# Mutations in a nanobody directed at YcgZ

The target is the putative two-component-system connector protein YcgZ from Mixta.

Target sequence: MMQQQRWTPEAGCKPVQPYAMADSTIPTRQETLGQVVEDILRAGQSVNRKAICSRLLVKLDGAAGTEMETHYHGLLALVLGRE

Starting nanobody, numbered sequentially along the chain: QVQLQESGGGLVQAGGSLRLSCAASERTFEFLLFGWFRQGPGKEREFAAAINSSDGNTYYADSVKGRFTISRDNDKNTVYLQMNSLKPDDTAVYYCAADPIDDGSSYYSESDFDYWGQGTQVTVSS

The predicted pose of the binder on its target:
């Protein structure tokens, strides 16, 4: 039976690697920025550099003394054009 | 939750000087624009001064220019407001405010700042 190879919203809700984080708890920069942008949009706010930095600052402050501190610090530097 | 801790308020005679301090965490200080706002009795809160922590540029309201100096100490993660030649009209609650650095941001409106300290009272006796 031939099946259309069209993606459907209900198919494959599973990520390619649902357990890929077993060796690392640090998300990629893309994953974090993607979540930040999604959160801004869900809040009904405009996506811009200030909005992204504001959310990253809260995350950085809450990540004091953790591996995530370096991750958020690097993202702030990236968004502000300091890399 | 960016946390700002203000200090240095008090009572001072007209013509005197006072220095306010605003401390932020080591982790966030470098990413913040800092400002000082003040609210006198029966008045709206108004801008006084701001400093961009990235490039050190400073901005002042006309009412304080030449008498107030905003500065920072990166080693202490602290911003200062040096207030000289104080007048009774300078009596107000002074608020430290902070916001992420944005190259296009306006620094004159309280709506541009997301993070606020608790305020410190400055009283200038005549």
């Amino acid at each position: 039976m031939m099946q259309q190879q069209r993606w459907t919203p209900e198919a494959g809700c599973k990520p390619v690697q649902p357990y890929a984080m077993a060796d690392s708890t640090i998300p990629t920069r893309q994953e974090t920025l993607g979540q930040v942008v999604e959160d801004i949009l869900r809040a009904g706010q405009s996506v811009n550099r200030k909005a992204i930095c504001s959310r990253l600052l809260v995350k950085l402050d809450g990540a004091a003394g953790t591996e995530m501190e370096t991750h958020y610090h690097g993202l702030l530097a990236l968004v502000l054009g300091r890399e | 939750q960016v946390q700002l801790q203000e200090s240095g308020g008090g009572l001072v005679q007209a013509g005197g000087s006072l220095r306010l301090s605003c401390a932020a965490s080591e982790r966030t200080f470098e990413f913040l624009l800092f400002g000082w706002f003040r609210q006198g009795p029966g008045k709206e809160r108004e801008f006084a001064a701001a400093i961009n922590s990235s490039d050190g540029n400073t901005y002042y309201a006309d009412s304080v220019k030449g008498r107030f100096t905003i500065s920072r100490d990166n080693d202490k993660n602290t911003v200062y407001l040096q207030m000289n030649s104080l007048k009774p009209d300078d009596t107000a609650v002074y608020y430290c405010a902070a916001d992420p650095i944005d190259d296009g941001s306006s620094y004159y409106s309280e709506s541009d700042f997301d993070y606020w300290g608790q305020g410190t009272q400055v009283t200038v006796s005549s």

All structures and binding effects described here are computed predictions, not measurements.

## p.Glu30Arg/p.Asn57Ser/p.Asp114Thr

Against the starting nanobody, the first incumbent, the p.Glu30Arg/p.Asn57Ser/p.Asp114Thr design loses on predicted affinity. In the incumbent, CDR1 Glu30 hydrogen-bonds to target His73 and forms a salt bridge with target Arg82. CDR3 Asp114 hydrogen-bonds to target Ser54, while CDR2 Asn57 has no lasting contact. An arginine at position 30 may repel target Arg82, but the design cannot be placed reliably on the target, and no single mutation can be blamed.

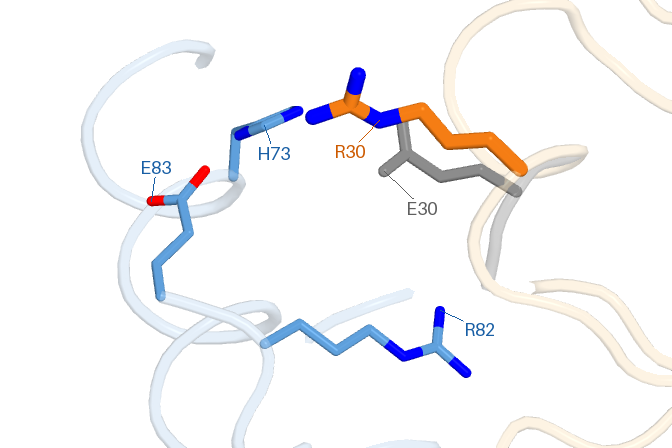
The p.Glu30Arg site with target His73, Arg82 and Glu83, showing the old side chain in gray, the new one in orange and target residues in blue. Each close-up shows one of several predicted models, with close polar atoms joined by dashes; the description keeps to bonds found in a majority of the models.

## p.Phe31Trp/p.Asn57Ser/p.Pro100Val

The binder with p.Phe31Trp/p.Asn57Ser/p.Pro100Val is predicted to outbind the incumbent, and replaces it. CDR1 Phe31 lies against target Leu57, Leu60, His73, Leu76, Leu80 and Arg82. Trp31 trades target Leu60 for Ala77 and adds a hydrogen bond to His73, as an indole can and a phenyl ring cannot.

In CDR3, Val100 keeps the proline's contacts with target Cys53 and Leu57 and reaches Leu80 instead of Ser54. Binder Ser57 stays off the interface. Elsewhere, binder Arg27 gains hydrogen bonds to the backbone of target Asp61 and Ala63, while binder Glu30 loses its hydrogen bonds. A better fit to the leucine-rich surface plausibly underlies the joint gain.

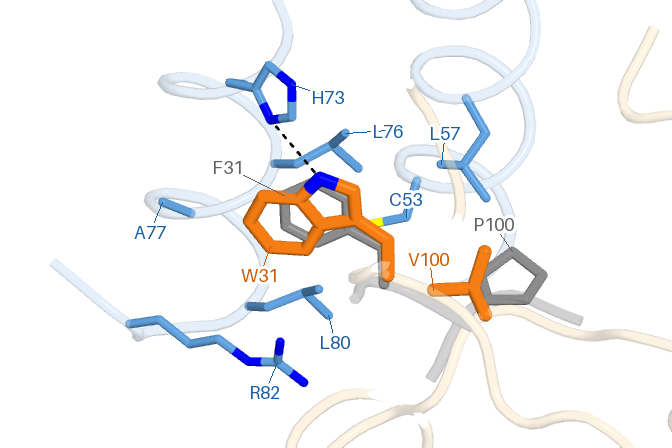
The p.Phe31Trp/p.Pro100Val sites with target Cys53, Leu57, His73, Leu76, Ala77 and Leu80.

## p.Ser57Asn/p.Val100Pro/p.Asp103Asn

Following p.Ser57Asn/p.Val100Pro/p.Asp103Asn, the modelled complex is about equally stable, and the incumbent stays. Pro100 touches target Cys53 and Leu57 but loses the valine's contact with Leu80. Binder positions 57 and 103 have no consistent partner before or after. Because this design retains Trp31 and reverses the mutations that came with it, the tryptophan is the likeliest source of the earlier gain, although p.Asp103Asn prevents a clean comparison.

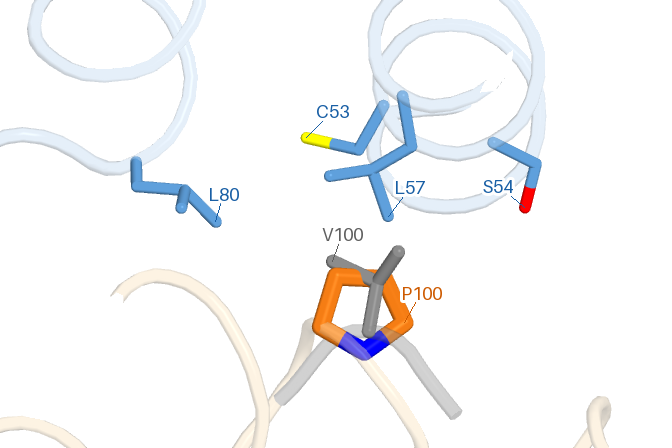
The p.Val100Pro site with target Cys53, Ser54, Leu57 and Leu80.

## p.Arg27Met/p.Tyr115Lys

For p.Arg27Met/p.Tyr115Lys, binding is expected to fall, and the pair is dropped. CDR1 Arg27 forms a salt bridge with target Glu69 as well as hydrogen bonds to the target backbone. Met27 rests against target Leu60, Ala64 and Glu69 without these polar links. In CDR3, Tyr115 hydrogen-bonds to the backbone of target Ser54, whereas Lys115 finds no stable partner. Either loss could contribute.

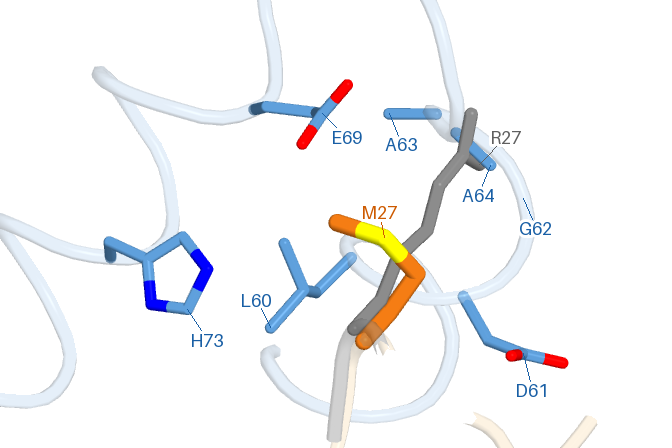
The p.Arg27Met site with target Leu60, Asp61, Ala63, Ala64 and Glu69.

## p.Ser54Gly

Against the incumbent, the p.Ser54Gly design loses on computed affinity and is set aside. The binder's Ser54, in CDR2, only grazes target Arg82, and glycine loses even that. Binder Arg27 also gives up its hydrogen bond to target Ala63, although binder Asp103 gains a salt bridge with target Arg49. So marginal a direct contact explains little; glycine may instead make the loop more flexible.

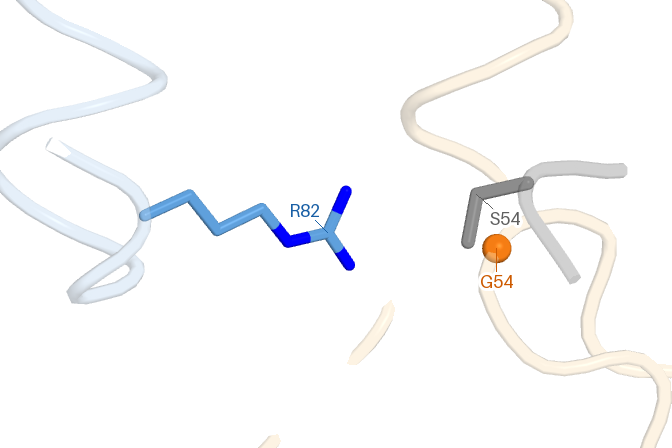
The binder's p.Ser54Gly site with target Arg82.

## p.Asp99Phe

The binder with p.Asp99Phe is predicted to underperform the incumbent, which stays. CDR3 Asp99 forms a salt bridge with target Lys50, whereas Phe99 merely leans against that lysine. Binder Arg27 also loses its hydrogen bonds to the target backbone. The lysine's charged tip probably needs a polar partner here, for which a phenyl ring is a poor substitute.

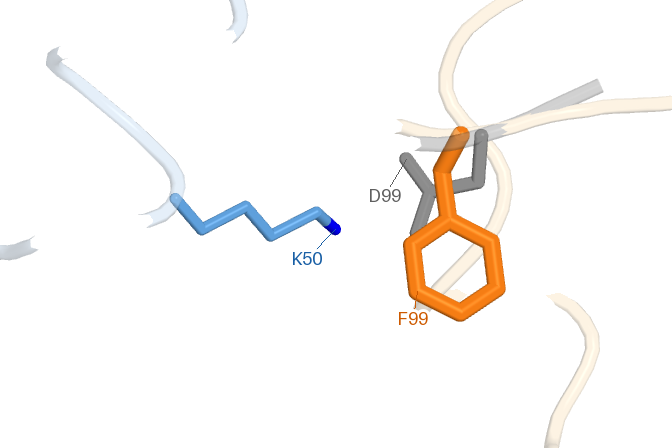
The p.Asp99Phe site with target Lys50.

## p.Asp102Trp

Following p.Asp102Trp, the predicted stability of the complex is about the same, and the mutation is not kept. CDR3 Asp102 has no persistent contact, while Trp102 lies against target Arg49 and Lys50. Target Leu57 gains contact with binder Leu32 but loses it with binder Val100. Covering flexible, charged side chains with a large ring appears to bring little net benefit.

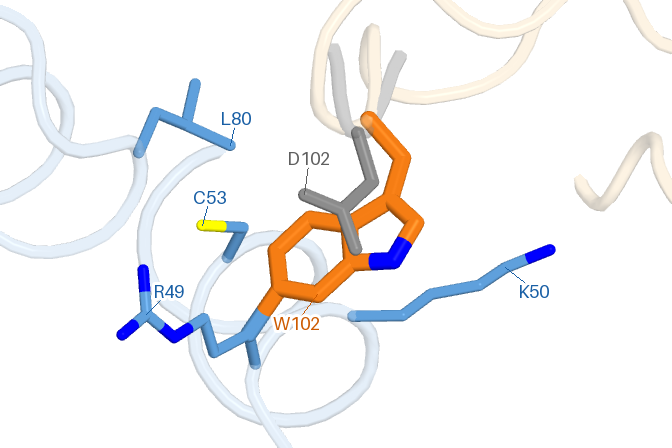
The p.Asp102Trp site with target Arg49, Lys50, Cys53 and Leu80.

## p.Ser54Ile

For p.Ser54Ile, binding is expected to hold, leaving the incumbent in place. Binder Ile54 makes fuller contact with target Arg82 than the serine does, while binder Thr28 loses touch with target Leu60. Since isoleucine is tolerated and glycine is not, this position may matter more for the shape of CDR2 than for direct contact.

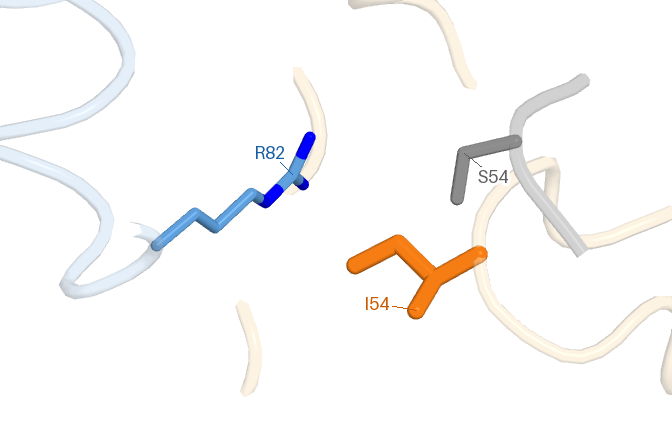
The binder's p.Ser54Ile site with target Arg82.

## p.Thr28Ser/p.Trp31Leu

Against the incumbent, the p.Thr28Ser/p.Trp31Leu design loses heavily on predicted affinity and is discarded. CDR1 Thr28 sits against target Leu57, Leu60 and Asp61, and binder Trp31 spans target Leu57 and the helix from His73 to Leu80. Serine lacks the threonine's methyl group, and leucine has neither the indole's breadth nor its hydrogen-bond donor. Underfilling the hydrophobic surface is a plausible cause, but there is no dependable bound structure to confirm it.

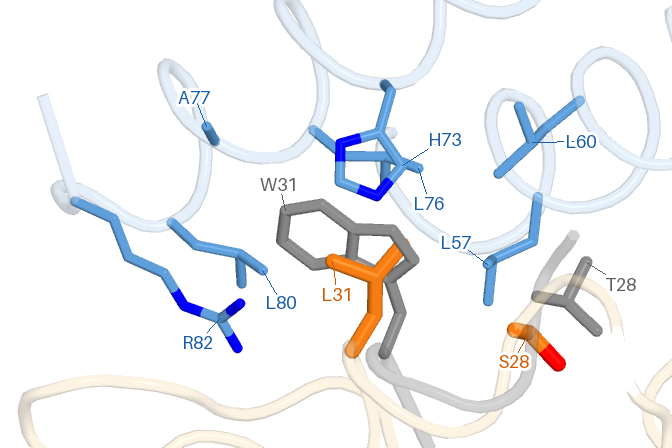
The p.Thr28Ser/p.Trp31Leu sites with target Leu57, Leu60, His73, Leu76 and Leu80.

## p.Arg27His/p.Asp99Glu

The binder with p.Arg27His/p.Asp99Glu falls short of the incumbent in modelled binding and is not retained. Glu99 preserves the salt bridge with target Lys50. The shorter His27 touches target Leu60 and Ala64, but replaces the arginine's salt bridge to Glu69 with a hydrogen bond and no longer bonds to the target backbone. The contacts point toward position 27, without excluding a cost from the longer acid at 99.

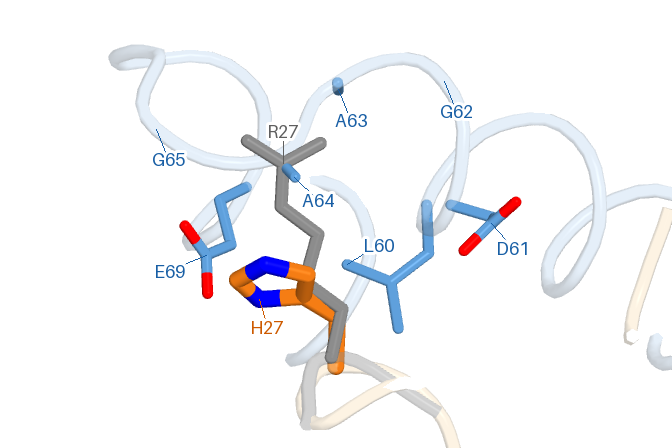
The p.Arg27His site with target Leu60, Asp61, Ala63, Ala64 and Glu69.

## p.Trp31Phe/p.Val100Pro/p.Ile101Asp

Following p.Trp31Phe/p.Val100Pro/p.Ile101Asp, the computed complex is far less stable, and the incumbent stands. The first two mutations restore starting residues, removing the indole that bonds to target His73. The third puts a charge in place of CDR3 Ile101, which only brushes target Leu80 and Arg82. The new binding geometry is uncertain. Since proline at 100 is tolerated in an earlier design, the lost tryptophan and the new acid beside a hydrophobic surface are the stronger suspects.

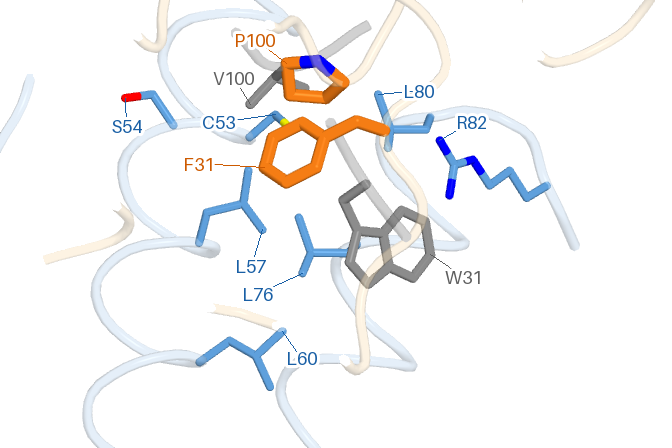
The p.Trp31Phe/p.Val100Pro sites with target Cys53, Leu57, Leu60, Leu76 and Leu80.

## p.Tyr115Phe

For p.Tyr115Phe, binding is expected to rise, and this design becomes the incumbent. Removing the hydroxyl sacrifices the hydrogen bond to the backbone of target Ser54, but the ring now settles against target Ser54, Leu57 and Val58. Binder framework residue Val2 also gains contact with target Val58. This stretch of helix apparently rewards close nonpolar packing more than the tyrosine's hydrogen bond.

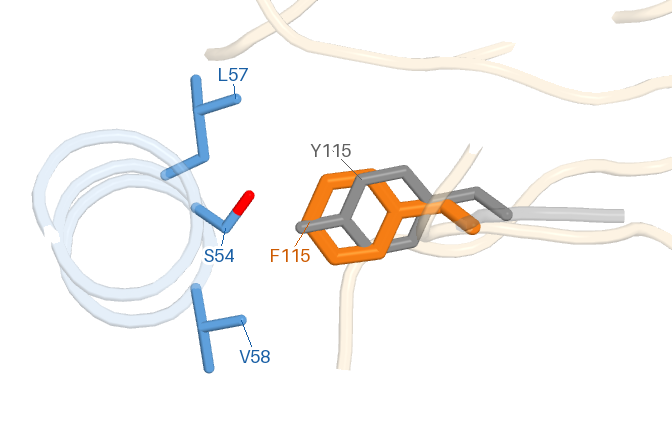
The p.Tyr115Phe site with target Ser54, Leu57 and Val58.

## p.Arg27Tyr/p.Glu30Asp/p.Leu32Asn

Against the incumbent, the p.Arg27Tyr/p.Glu30Asp/p.Leu32Asn design loses by a wide margin on predicted affinity and is dropped. All three mutations lie in CDR1. Tyrosine cannot reproduce the arginine's salt bridge with target Glu69, aspartate shortens the side chain that hydrogen-bonds to target His73, and asparagine makes a residue at the fringe of target Leu57 polar. No trustworthy docked arrangement emerges, so each remains only a possible cause.

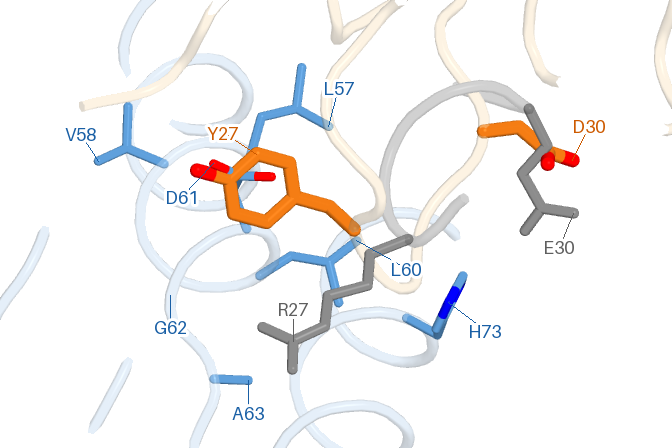
The p.Arg27Tyr/p.Glu30Asp sites, overlaid on the incumbent's pose, with target Leu57, Leu60, Asp61, Ala63 and His73.

## p.Asp99Asn/p.Val100Ile

The binder with p.Asp99Asn/p.Val100Ile is predicted to outbind the incumbent, and both mutations are carried forward. Asn99 engages target Lys50 through a hydrogen bond instead of a salt bridge, suggesting that a neutral polar group suffices. Ile100 meets the same target residues as the valine, Cys53, Leu57 and Leu80, and its extra carbon may fill the space between them more snugly. The two contributions cannot be separated.

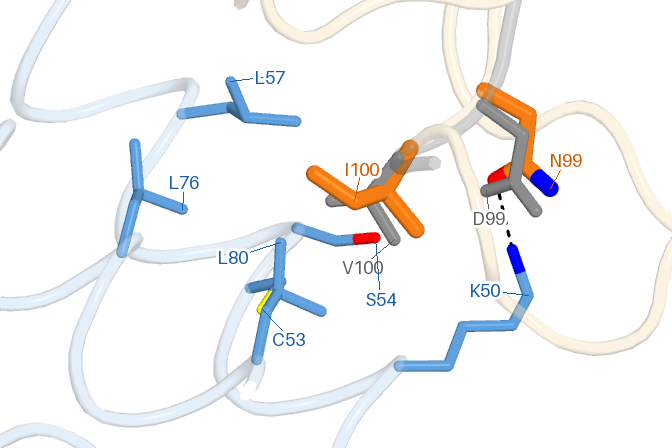
The p.Asp99Asn/p.Val100Ile sites with target Lys50, Cys53, Leu57 and Leu80.

## p.Arg27Met

Following p.Arg27Met alone, the modelled complex is much less stable, so Arg27 stays. Methionine contacts target Leu60, Ala64 and Glu69 but forfeits the salt bridge to Glu69 and the hydrogen bonds to the backbone of Asp61 and Ala63. Binder Trp31 also loses its hydrogen bond to target His73. A long nonpolar chain seems unable to stand in for the guanidinium group.

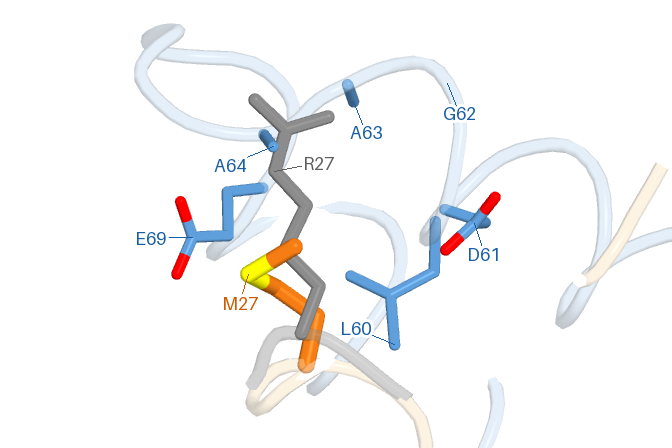
The p.Arg27Met site with target Leu60 through Ala64 and Glu69.

## p.Arg27His

For p.Arg27His alone, binding is expected to fall sharply, and the incumbent is unchanged. Histidine again touches target Leu60 and Ala64 and hydrogen-bonds to Glu69, without the arginine's links to the target backbone. Short and mostly neutral, it probably cannot bridge the acid and the neighboring backbone as arginine does.

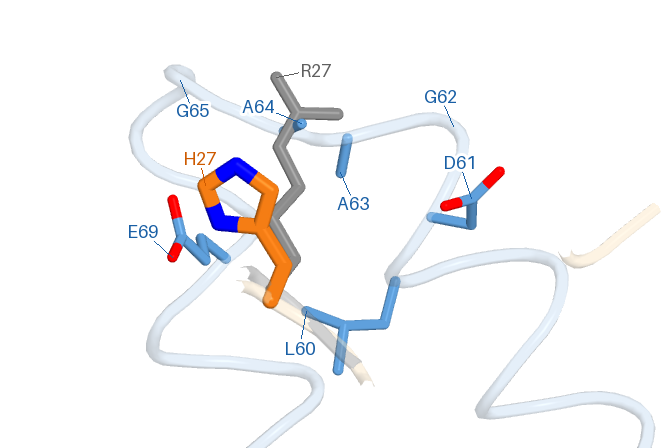
The p.Arg27His site with target Leu60 through Gly65 and Glu69.

## p.Ile100Val/p.Phe115Tyr

Against the incumbent, the p.Ile100Val/p.Phe115Tyr design loses a great deal of computed affinity, and neither reversion is kept. Val100 touches target Lys50, Cys53 and Leu57 but misses Leu80. Tyr115 only skims target Ser54 and Leu57, without recovering its earlier hydrogen bond, and both it and binder Val2 lose target Val58. The result fits the preference for phenylalanine at 115 but leaves the share of position 100 unresolved.

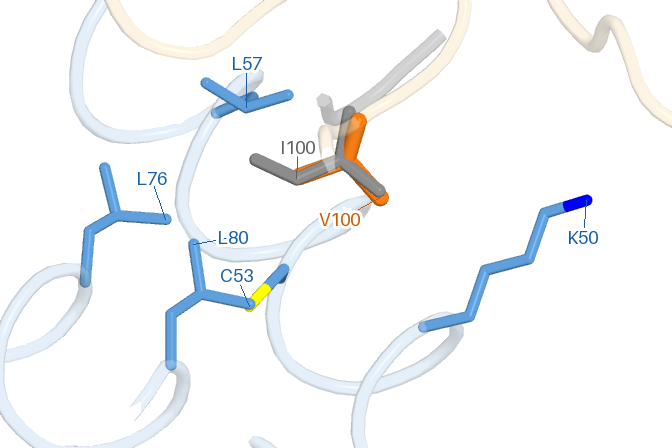
The p.Ile100Val site with target Lys50, Cys53, Leu57, Leu76 and Leu80.

## p.Arg27Lys

The binder with p.Arg27Lys is predicted to trail far behind the incumbent and is not adopted. Lysine keeps the contact with target Leu60 and the salt bridge with Glu69, but not the hydrogen bonds to the backbone of Asp61 and Ala63. Positive charge alone therefore appears insufficient. The likely advantage of arginine is a broad guanidinium group that donates hydrogen bonds in several directions at once.

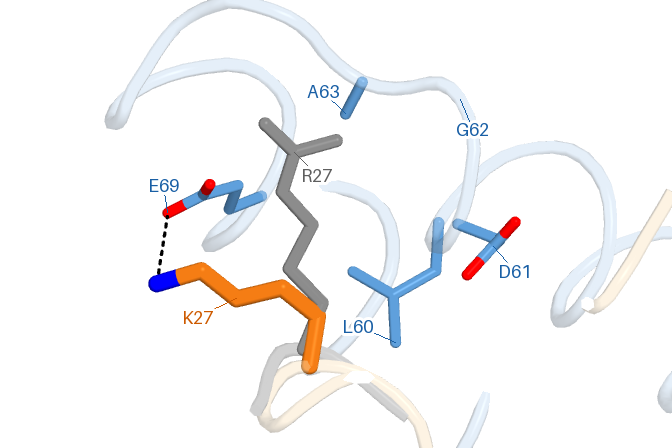
The p.Arg27Lys site with target Leu60, Asp61, Gly62, Ala63 and Glu69.

## p.Phe31Trp/p.Asn57Ser/p.Asp99Asn/p.Pro100Ile/p.Tyr115Phe

The best design overall carries these five mutations and is predicted to bind far better than the starting nanobody, through a confidently modelled interface.

Final sequence: QVQLQESGGGLVQAGGSLRLSCAASERTFEWLLFGWFRQGPGKEREFAAAINSSDGSTYYADSVKGRFTISRDNDKNTVYLQMNSLKPDDTAVYYCAANIIDDGSSYYSESDFDFWGQGTQVTVSS

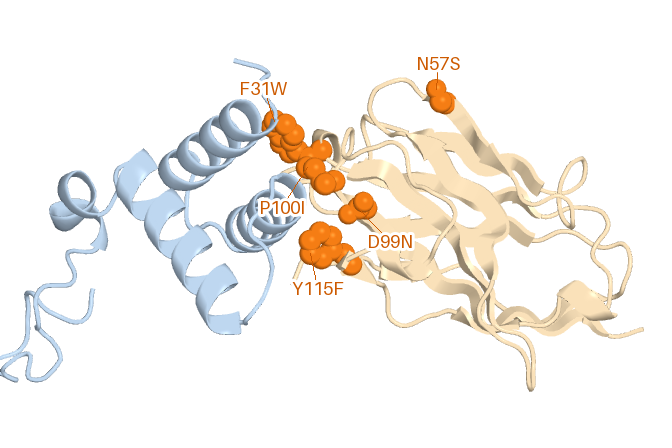
The whole final complex, with the target in pale blue, the binder in pale orange and side chains that differ from the start as orange spheres.

The predictions favor a binder that covers the hydrophobic helical surface around target Leu57. This calls for tryptophan at binder position 31, which also hydrogen-bonds to target His73, a branched aliphatic residue such as isoleucine at 100, and phenylalanine rather than tyrosine at 115, with support from binder Thr28. At the edges, they favor arginine specifically at 27, facing target Glu69 and the nearby backbone, and a small hydrogen-bond acceptor at 99, facing target Lys50.

They disfavor replacing binder Arg27, even with lysine, and placing phenylalanine at 99 or glycine at 54. Combinations that shrink binder positions 28 and 31 or reverse the charge at 30 also fare poorly, while extra bulk at peripheral positions 54 and 102 brings no predicted gain.